User: What surface of the adipose-secreted signaling protein from Anoplura does this minibinder cover?

Target sequence: MCASTVKKGHVNFGSENFVPKDNTITIRQTSPGQVQIGLGFLRYQHTYSISIDIPKFYFMGYELESILDAAEKSEPNVNCKIVNISEKENTYEITVEFHANKERLLKEELTLSLENNDNLTIEFIARVLGPGKGTPLLKNGIKCIGVSRDELSDT

Starting binder: SRRAELMREFGISEKDFDELERLFFRFIVKNVRGGEENAQEAQEAYMDFMEILYEKFSPEELREFYRLFLQYFEREYAGEIRAVEAEAAAAQ

This is the structural model for those sequences.
């Protein structure tokens, strides 16, 4: 089981400005049907559960049933897998299992093929720290759930 | 100077220290101004700053440098930080 967080040491300067006011996952619509999700720093070979509240209007007016069907029919991405979608008042909460399998800039993409040839592409972007770099502070909504020590890891 | 002492103690070039100062100040400005766009830019500047530290230091060195850098930055940029805070307060 990974360590959930490493505290960077909050320095008490009398100014809150030295601490990010907002440590949440960034969500940005880059064009209709295109969404970018900024995950921040992750650790190489670690697996994360990522929970994201995406505004409903990004889904082009489709209801939960259509969105679930599209997710079920989407092409599998072994490194970025939707494990749950639930509806809230103004958002859909999507939970993703994300494997940080490449160092430095890592991008993983999911495409939901909705009805009427509408597509929603969700791109996850992470800065992945290599071995021995320590444990970064994870953004809110990201939890480490394991280390990817696959069948090639013998000690 | 404290700047020179930090650079010497941690083996940081003038170019890299200039970049660290620039990124951290950009983070401060955006963090103080607030709003969705500024918050995203603040996070990016903070991550660019931290990426330099992660690349240069072991975890122990990073923690010590960061602590000392914050002390340095607060003293050296106190006036600038107060000006940014005052400007942001006036705009609200």

Expert: Mostly loops, plus a few strand residues. Binder helices 2 and 4 meet the target loop bearing F13, F18 and P20, while helix 3 lies across target F41, R127 and L129. Every structure and outcome here is a prediction, with no affinity measurement behind it.

User: The first step is E74D/E85A, both in helix 4. Binder E74 rests on target F13, and E85 grazes target N17. Does predicted affinity rise or fall?

Expert: It falls sharply. The binder shifts, D74 meets target F18, and A85 makes no lasting contact. Binder F27 loses target V19, and binder Y54 its hydrogen bond to target K133. The shift may explain the loss, but neither swap can be singled out.

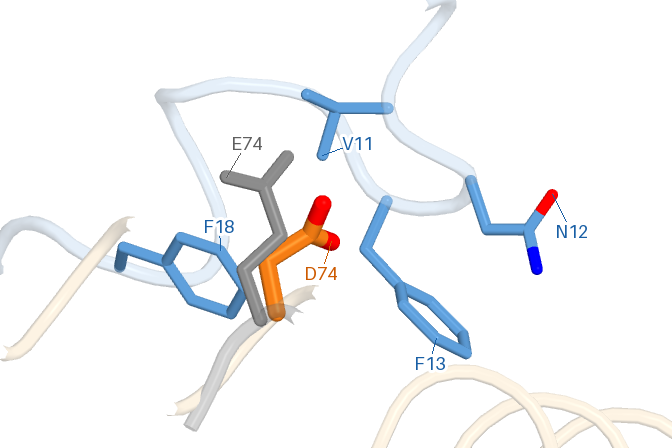
E74D beside target F13 and F18, with the old side chain gray, the new one orange and target residues blue. The close-ups each come from a single predicted structure, whose polar contacts are dashed; only those that persist from model to model count as bonds in the text.

User: Binder M47 lies against target G40, F41 and R127, and binder L70 against target F13. Does M47Y/L70W impair predicted binding?

Expert: Yes, severely, and no reliable pose emerges. Both swaps put rigid rings where smaller, more adaptable side chains fit, so crowding is plausible.

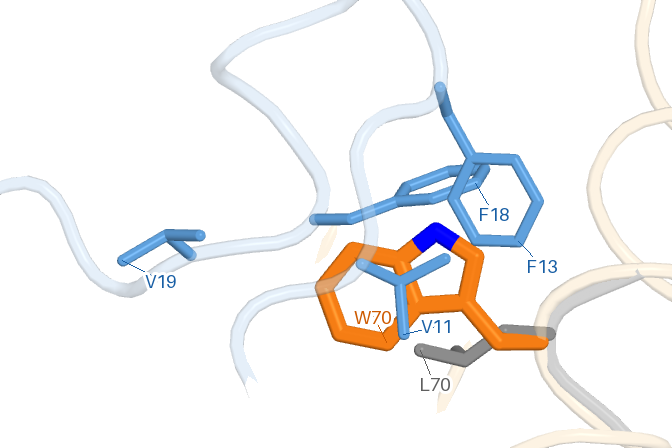
L70W overlaid on the earlier pose, near target F13 and F18.

User: Binder Y54 contacts target F41 and L129 and makes a backbone hydrogen bond with K133; binder Y66 brushes target F18. With Y54H/Y66L, does the modelled hold change?

Expert: It weakens greatly, leaving the binder's placement uncertain. Smaller, more polar histidine may cover that hydrophobic patch poorly, though the two swaps are not separated.

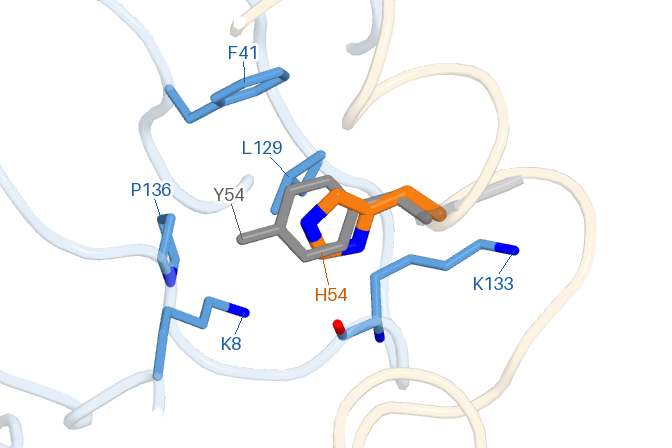
Y54H overlaid on the earlier pose, near target F41, L129 and K133.

User: Give me a call on V32T/E74T. Binder V32, in helix 2, skims target N17 and K21, and E74 still rests on target F13.

Expert: Keep; predicted binding improves, and this becomes the baseline. T32 only skims target K21, T74 meets target F18, and binder R67 picks up target F13, although M47 loses target R127. Uncharged threonine may suit these aromatic surroundings better than glutamate or aspartate, but V32T could also contribute.

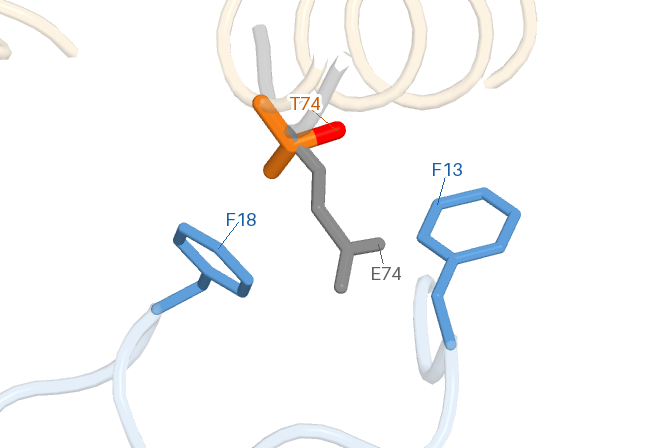
E74T beside target F13 and F18.

User: Next is Q40E/Y54I in helix 3. Binder Q40 lightly touches target T26 and R28, and Y54 sits on target F41 and L129. Is affinity expected to gain or lose against the new baseline?

Expert: It loses heavily. The binder moves, E40 has no stable partner, and I54 meets target F41, G134 and T135. Binder E55 gains a salt bridge to target K133, but binder N31 loses its hydrogen bonds to target V19 and K21. Isoleucine perhaps cannot replace the broad ring.

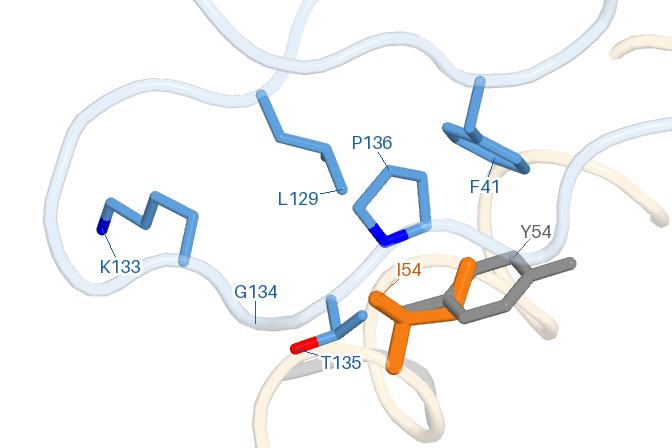
Y54I near target F41, G134 and T135, with the old binder overlaid on the new pose.

User: Binder F27 nestles against target F18, V19 and P20; binder E51 touches target F41 and pairs with R127. Does F27Y/E51H harm modelled binding?

Expert: Yes, badly, with no dependable pose. Adding a hydroxyl at a nonpolar contact and removing a salt bridge could each be costly.

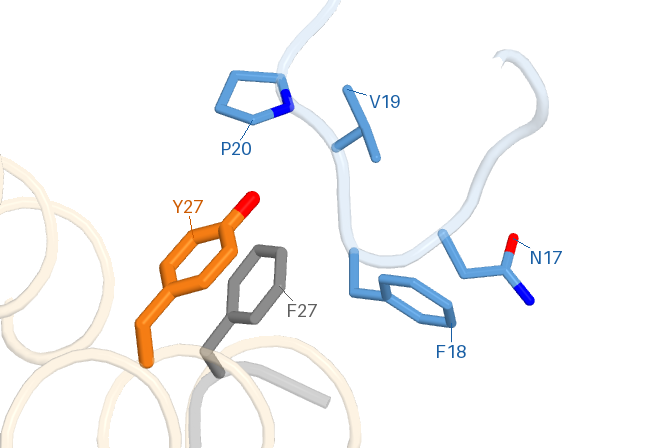
F27Y beside target F18, V19 and P20.

User: In this baseline, binder M47 lies on target G40 and F41, while Y66 contacts target V11 and hydrogen-bonds to the F18 backbone. Would M47Y/Y66F hold on differently?

Expert: The predicted hold is far weaker, and the pose is unresolved. Y66F removes the bonding hydroxyl, but M47Y now appears in two large losses, suggesting that flexible methionine fits this spot better.

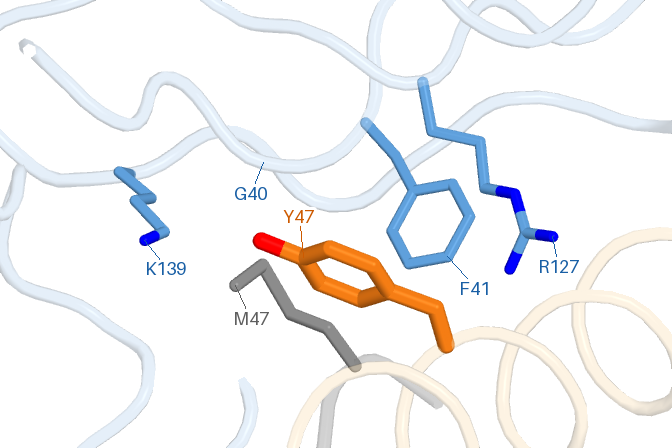
M47Y beside target G40, F41 and R127.

User: Keep, cut or indifferent on N31Y/R63L? Binder N31 contacts target P20 and K21 and hydrogen-bonds to the V19 and K21 backbone. Binder R63 grazes target H10.

Expert: Cut; computed binding is much worse. In a shifted pose, Y31 lands on target G9, H10 and V11, L63 has no steady partner, and binder F27 leaves target V19 and P20. Asparagine's small amide probably helps keep the binder aligned with that loop.

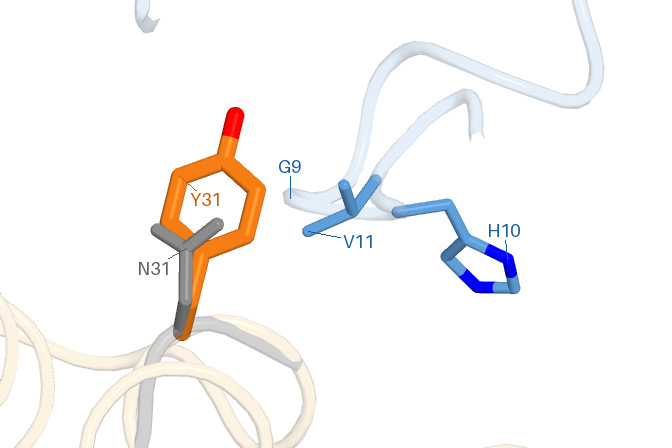
N31Y near target G9, H10 and V11, with the old binder overlaid on the new pose.

User: Binder D48 forms a salt bridge with target R127, and binder P59 rests on target G132 and K133. Which way does D48F/P59M move predicted affinity?

Expert: Down. M59 gains a backbone-to-backbone hydrogen bond with target G132 and contacts K133 and G134, but F48 hardly reaches target R127, and binder R67 leaves target F13. The lost charge pair may outweigh the gains.

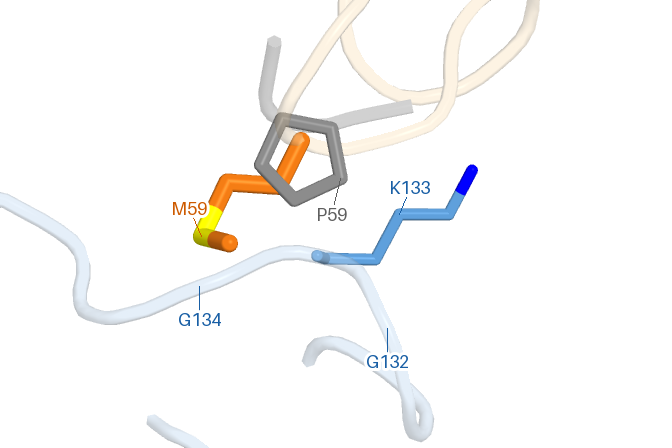
P59M beside target G132, K133 and G134.

User: Y54L/L70F changes the binder's contacts with target F41 and L129 at position 54, and with target F13 at 70. Is binding expected to suffer?

Expert: Yes, greatly, and no trustworthy pose appears. Histidine, isoleucine and now leucine at 54 all accompany large losses, hinting that tyrosine's size matters, though each comes with another swap.

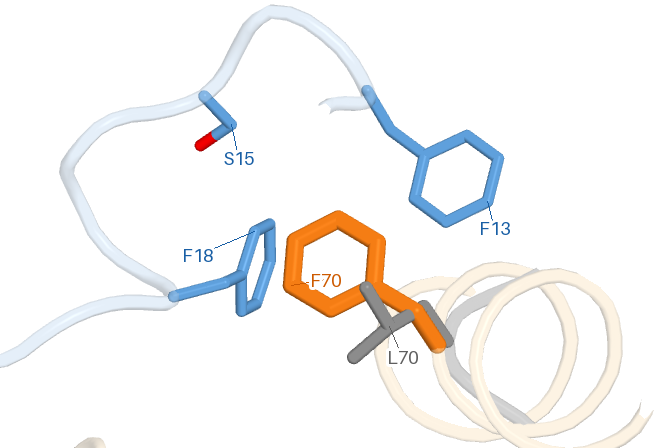
L70F overlaid on the earlier pose, near target F13 and F18.

User: Take F27Y/E85Q, with binder F27 against target F18, V19 and P20 and E85 just reaching target N17. Does the modelled grip change?

Expert: It loosens drastically. Q85 still just reaches target N17, but Y27 only skims its three partners, and binder N31 loses its hydrogen bonds to target V19 and K21. The extra hydroxyl likely disturbs the loop's fit, consistent with the earlier F27Y step.

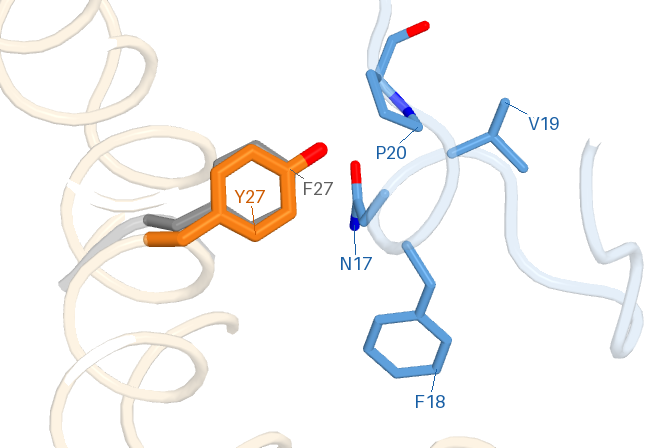
F27Y beside target N17, F18, V19 and P20.

User: What is the call on N31W/Y46S? Binder N31 bonds to the target's V19 and K21 backbone, and binder Y46 leans on target P20.

Expert: Cut; predicted binding collapses, without a credible pose. Tryptophan is probably too bulky to mimic the amide, and serine offers target P20 no ring to lie against.

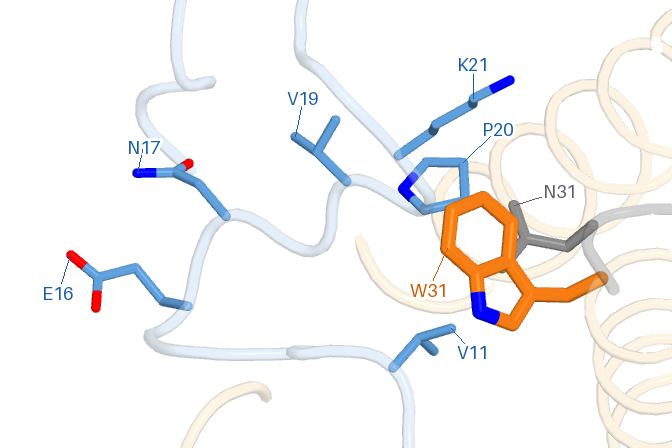
N31W beside target V19, P20 and K21.

User: Binder E55 grazes target R104 and K133, and binder E85 grazes target N17. Does E55R/E85S gain or lose computed affinity?

Expert: It loses affinity. R55 presses against target R104, S85 has no persistent contact, and binder R67 leaves target F13. Repulsion between the neighbouring positive charges at 55 and 104 is a likely cause.

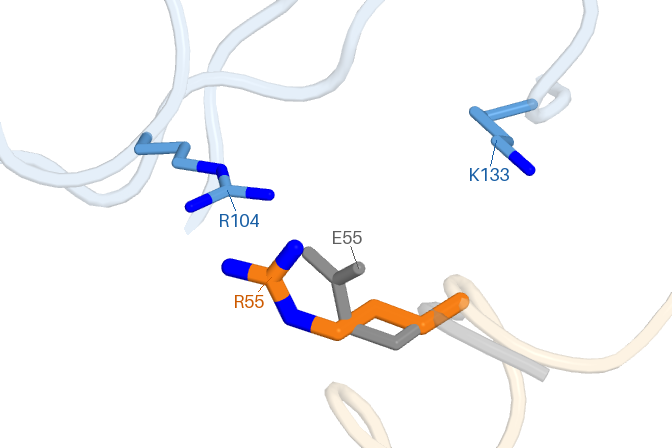
E55R beside target R104 and K133.

User: Binder F27 covers target F18, V19 and P20, and L70 meets target F13. Does F27I/L70I impair predicted binding?

Expert: Yes, by a wide margin. I27 merely brushes target N17 and F18, while I70 moves to target F18 and binder Y66 picks up target F13. Isoleucine at 27 seems too short to span the loop.

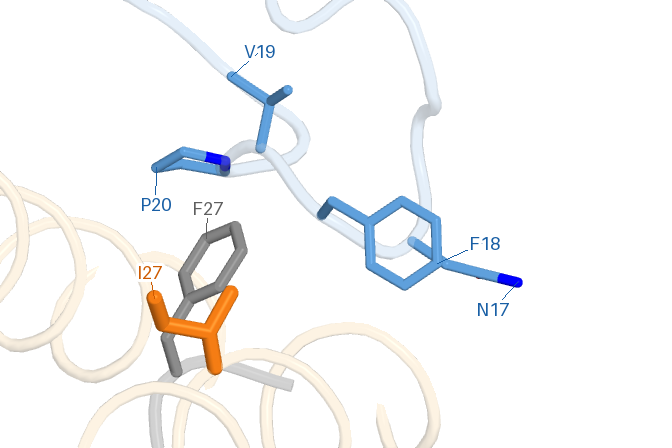
F27I beside target N17, F18, V19 and P20.

User: Binder E55 is barely in contact with target R104 and K133; Y66 touches target V11 and bonds to the F18 backbone. Does E55D/Y66L hold on any differently?

Expert: Yes, it is predicted to hold better and becomes the baseline. D55 forms a salt bridge with target R104, and L66 fits against target V11 and F18. Binder Q43 gains target P20 and M47 regains target R127, while N31 loses its bond to target V19, and I28 and T74 leave target F18. The charge pair and hydrophobic fit may both help. Since Y66L is tolerated here, Y54H looks the likelier cause of the earlier Y54H/Y66L loss.

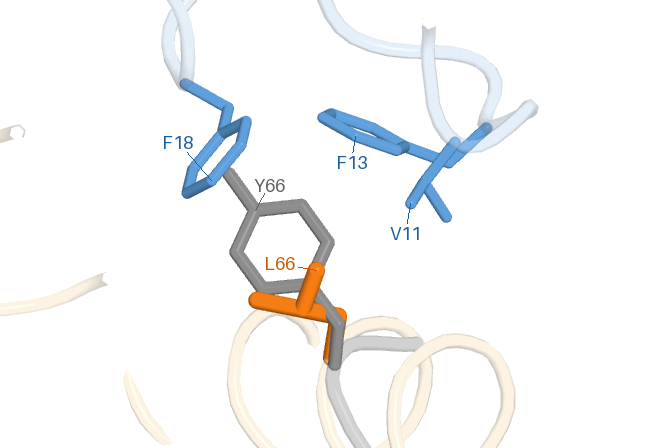
Y66L beside target V11, F13 and F18.

User: Your call on D48F/R63Y? Binder D48 pairs with target R127, and R63 now rests on target V11.

Expert: Cut; modelled binding worsens. Y63 contacts target G9 and V11, but F48 scarcely meets target R127, and binder E44 loses its salt bridge to that arginine too. Both D48F steps suggest an acid belongs here.

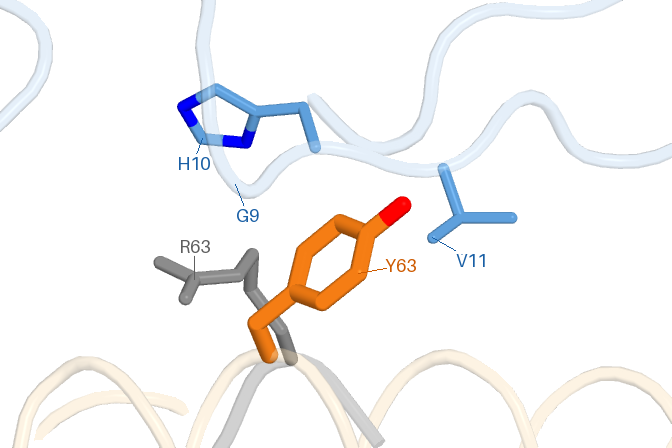
R63Y beside target G9, H10 and V11.

User: Which design comes out best, and what does this target want?

Expert: The best carries V32T/E55D/Y66L/E74T. It has a confidently modelled interface and is predicted to bind far better than the start.

Best binder: SRRAELMREFGISEKDFDELERLFFRFIVKNTRGGEENAQEAQEAYMDFMEILYDKFSPEELREFLRLFLQYFTREYAGEIRAVEAEAAAAQ

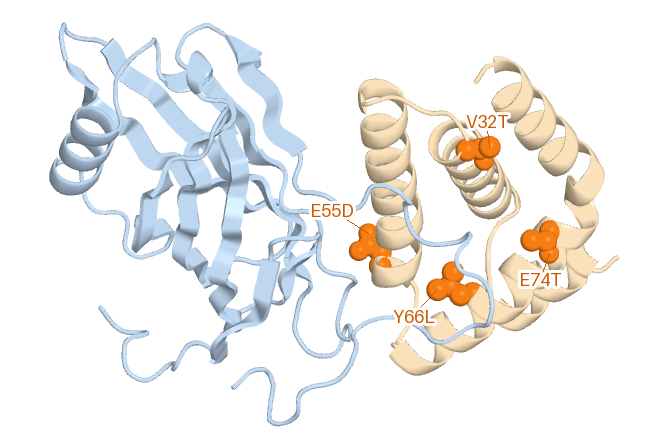
The whole final complex, with the target pale blue, the binder pale orange and side chains that differ from the start as orange spheres.

The predictions favor hydrophobic cover for target F18, supplied by binder F24, F27, Y46, F49, M50, L66 and L70, with the leucines also reaching target V11 and F13. They favor phenylalanine at binder 27, and the amides N31 and Q43 bonding to the target backbone at K21, D22 and T24. Over target F41, they favor flexible M47 and aromatic Y54. The target's arginines call for acids: binder E44, D48 and E51 for R127, and D55 for R104.

They disfavor large rings at binder 31, 47 and 70, tyrosine or isoleucine at 27, smaller residues at 54, phenylalanine at 48 and positive charge at 55. Every step pairs two swaps, so each single-position preference remains an inference.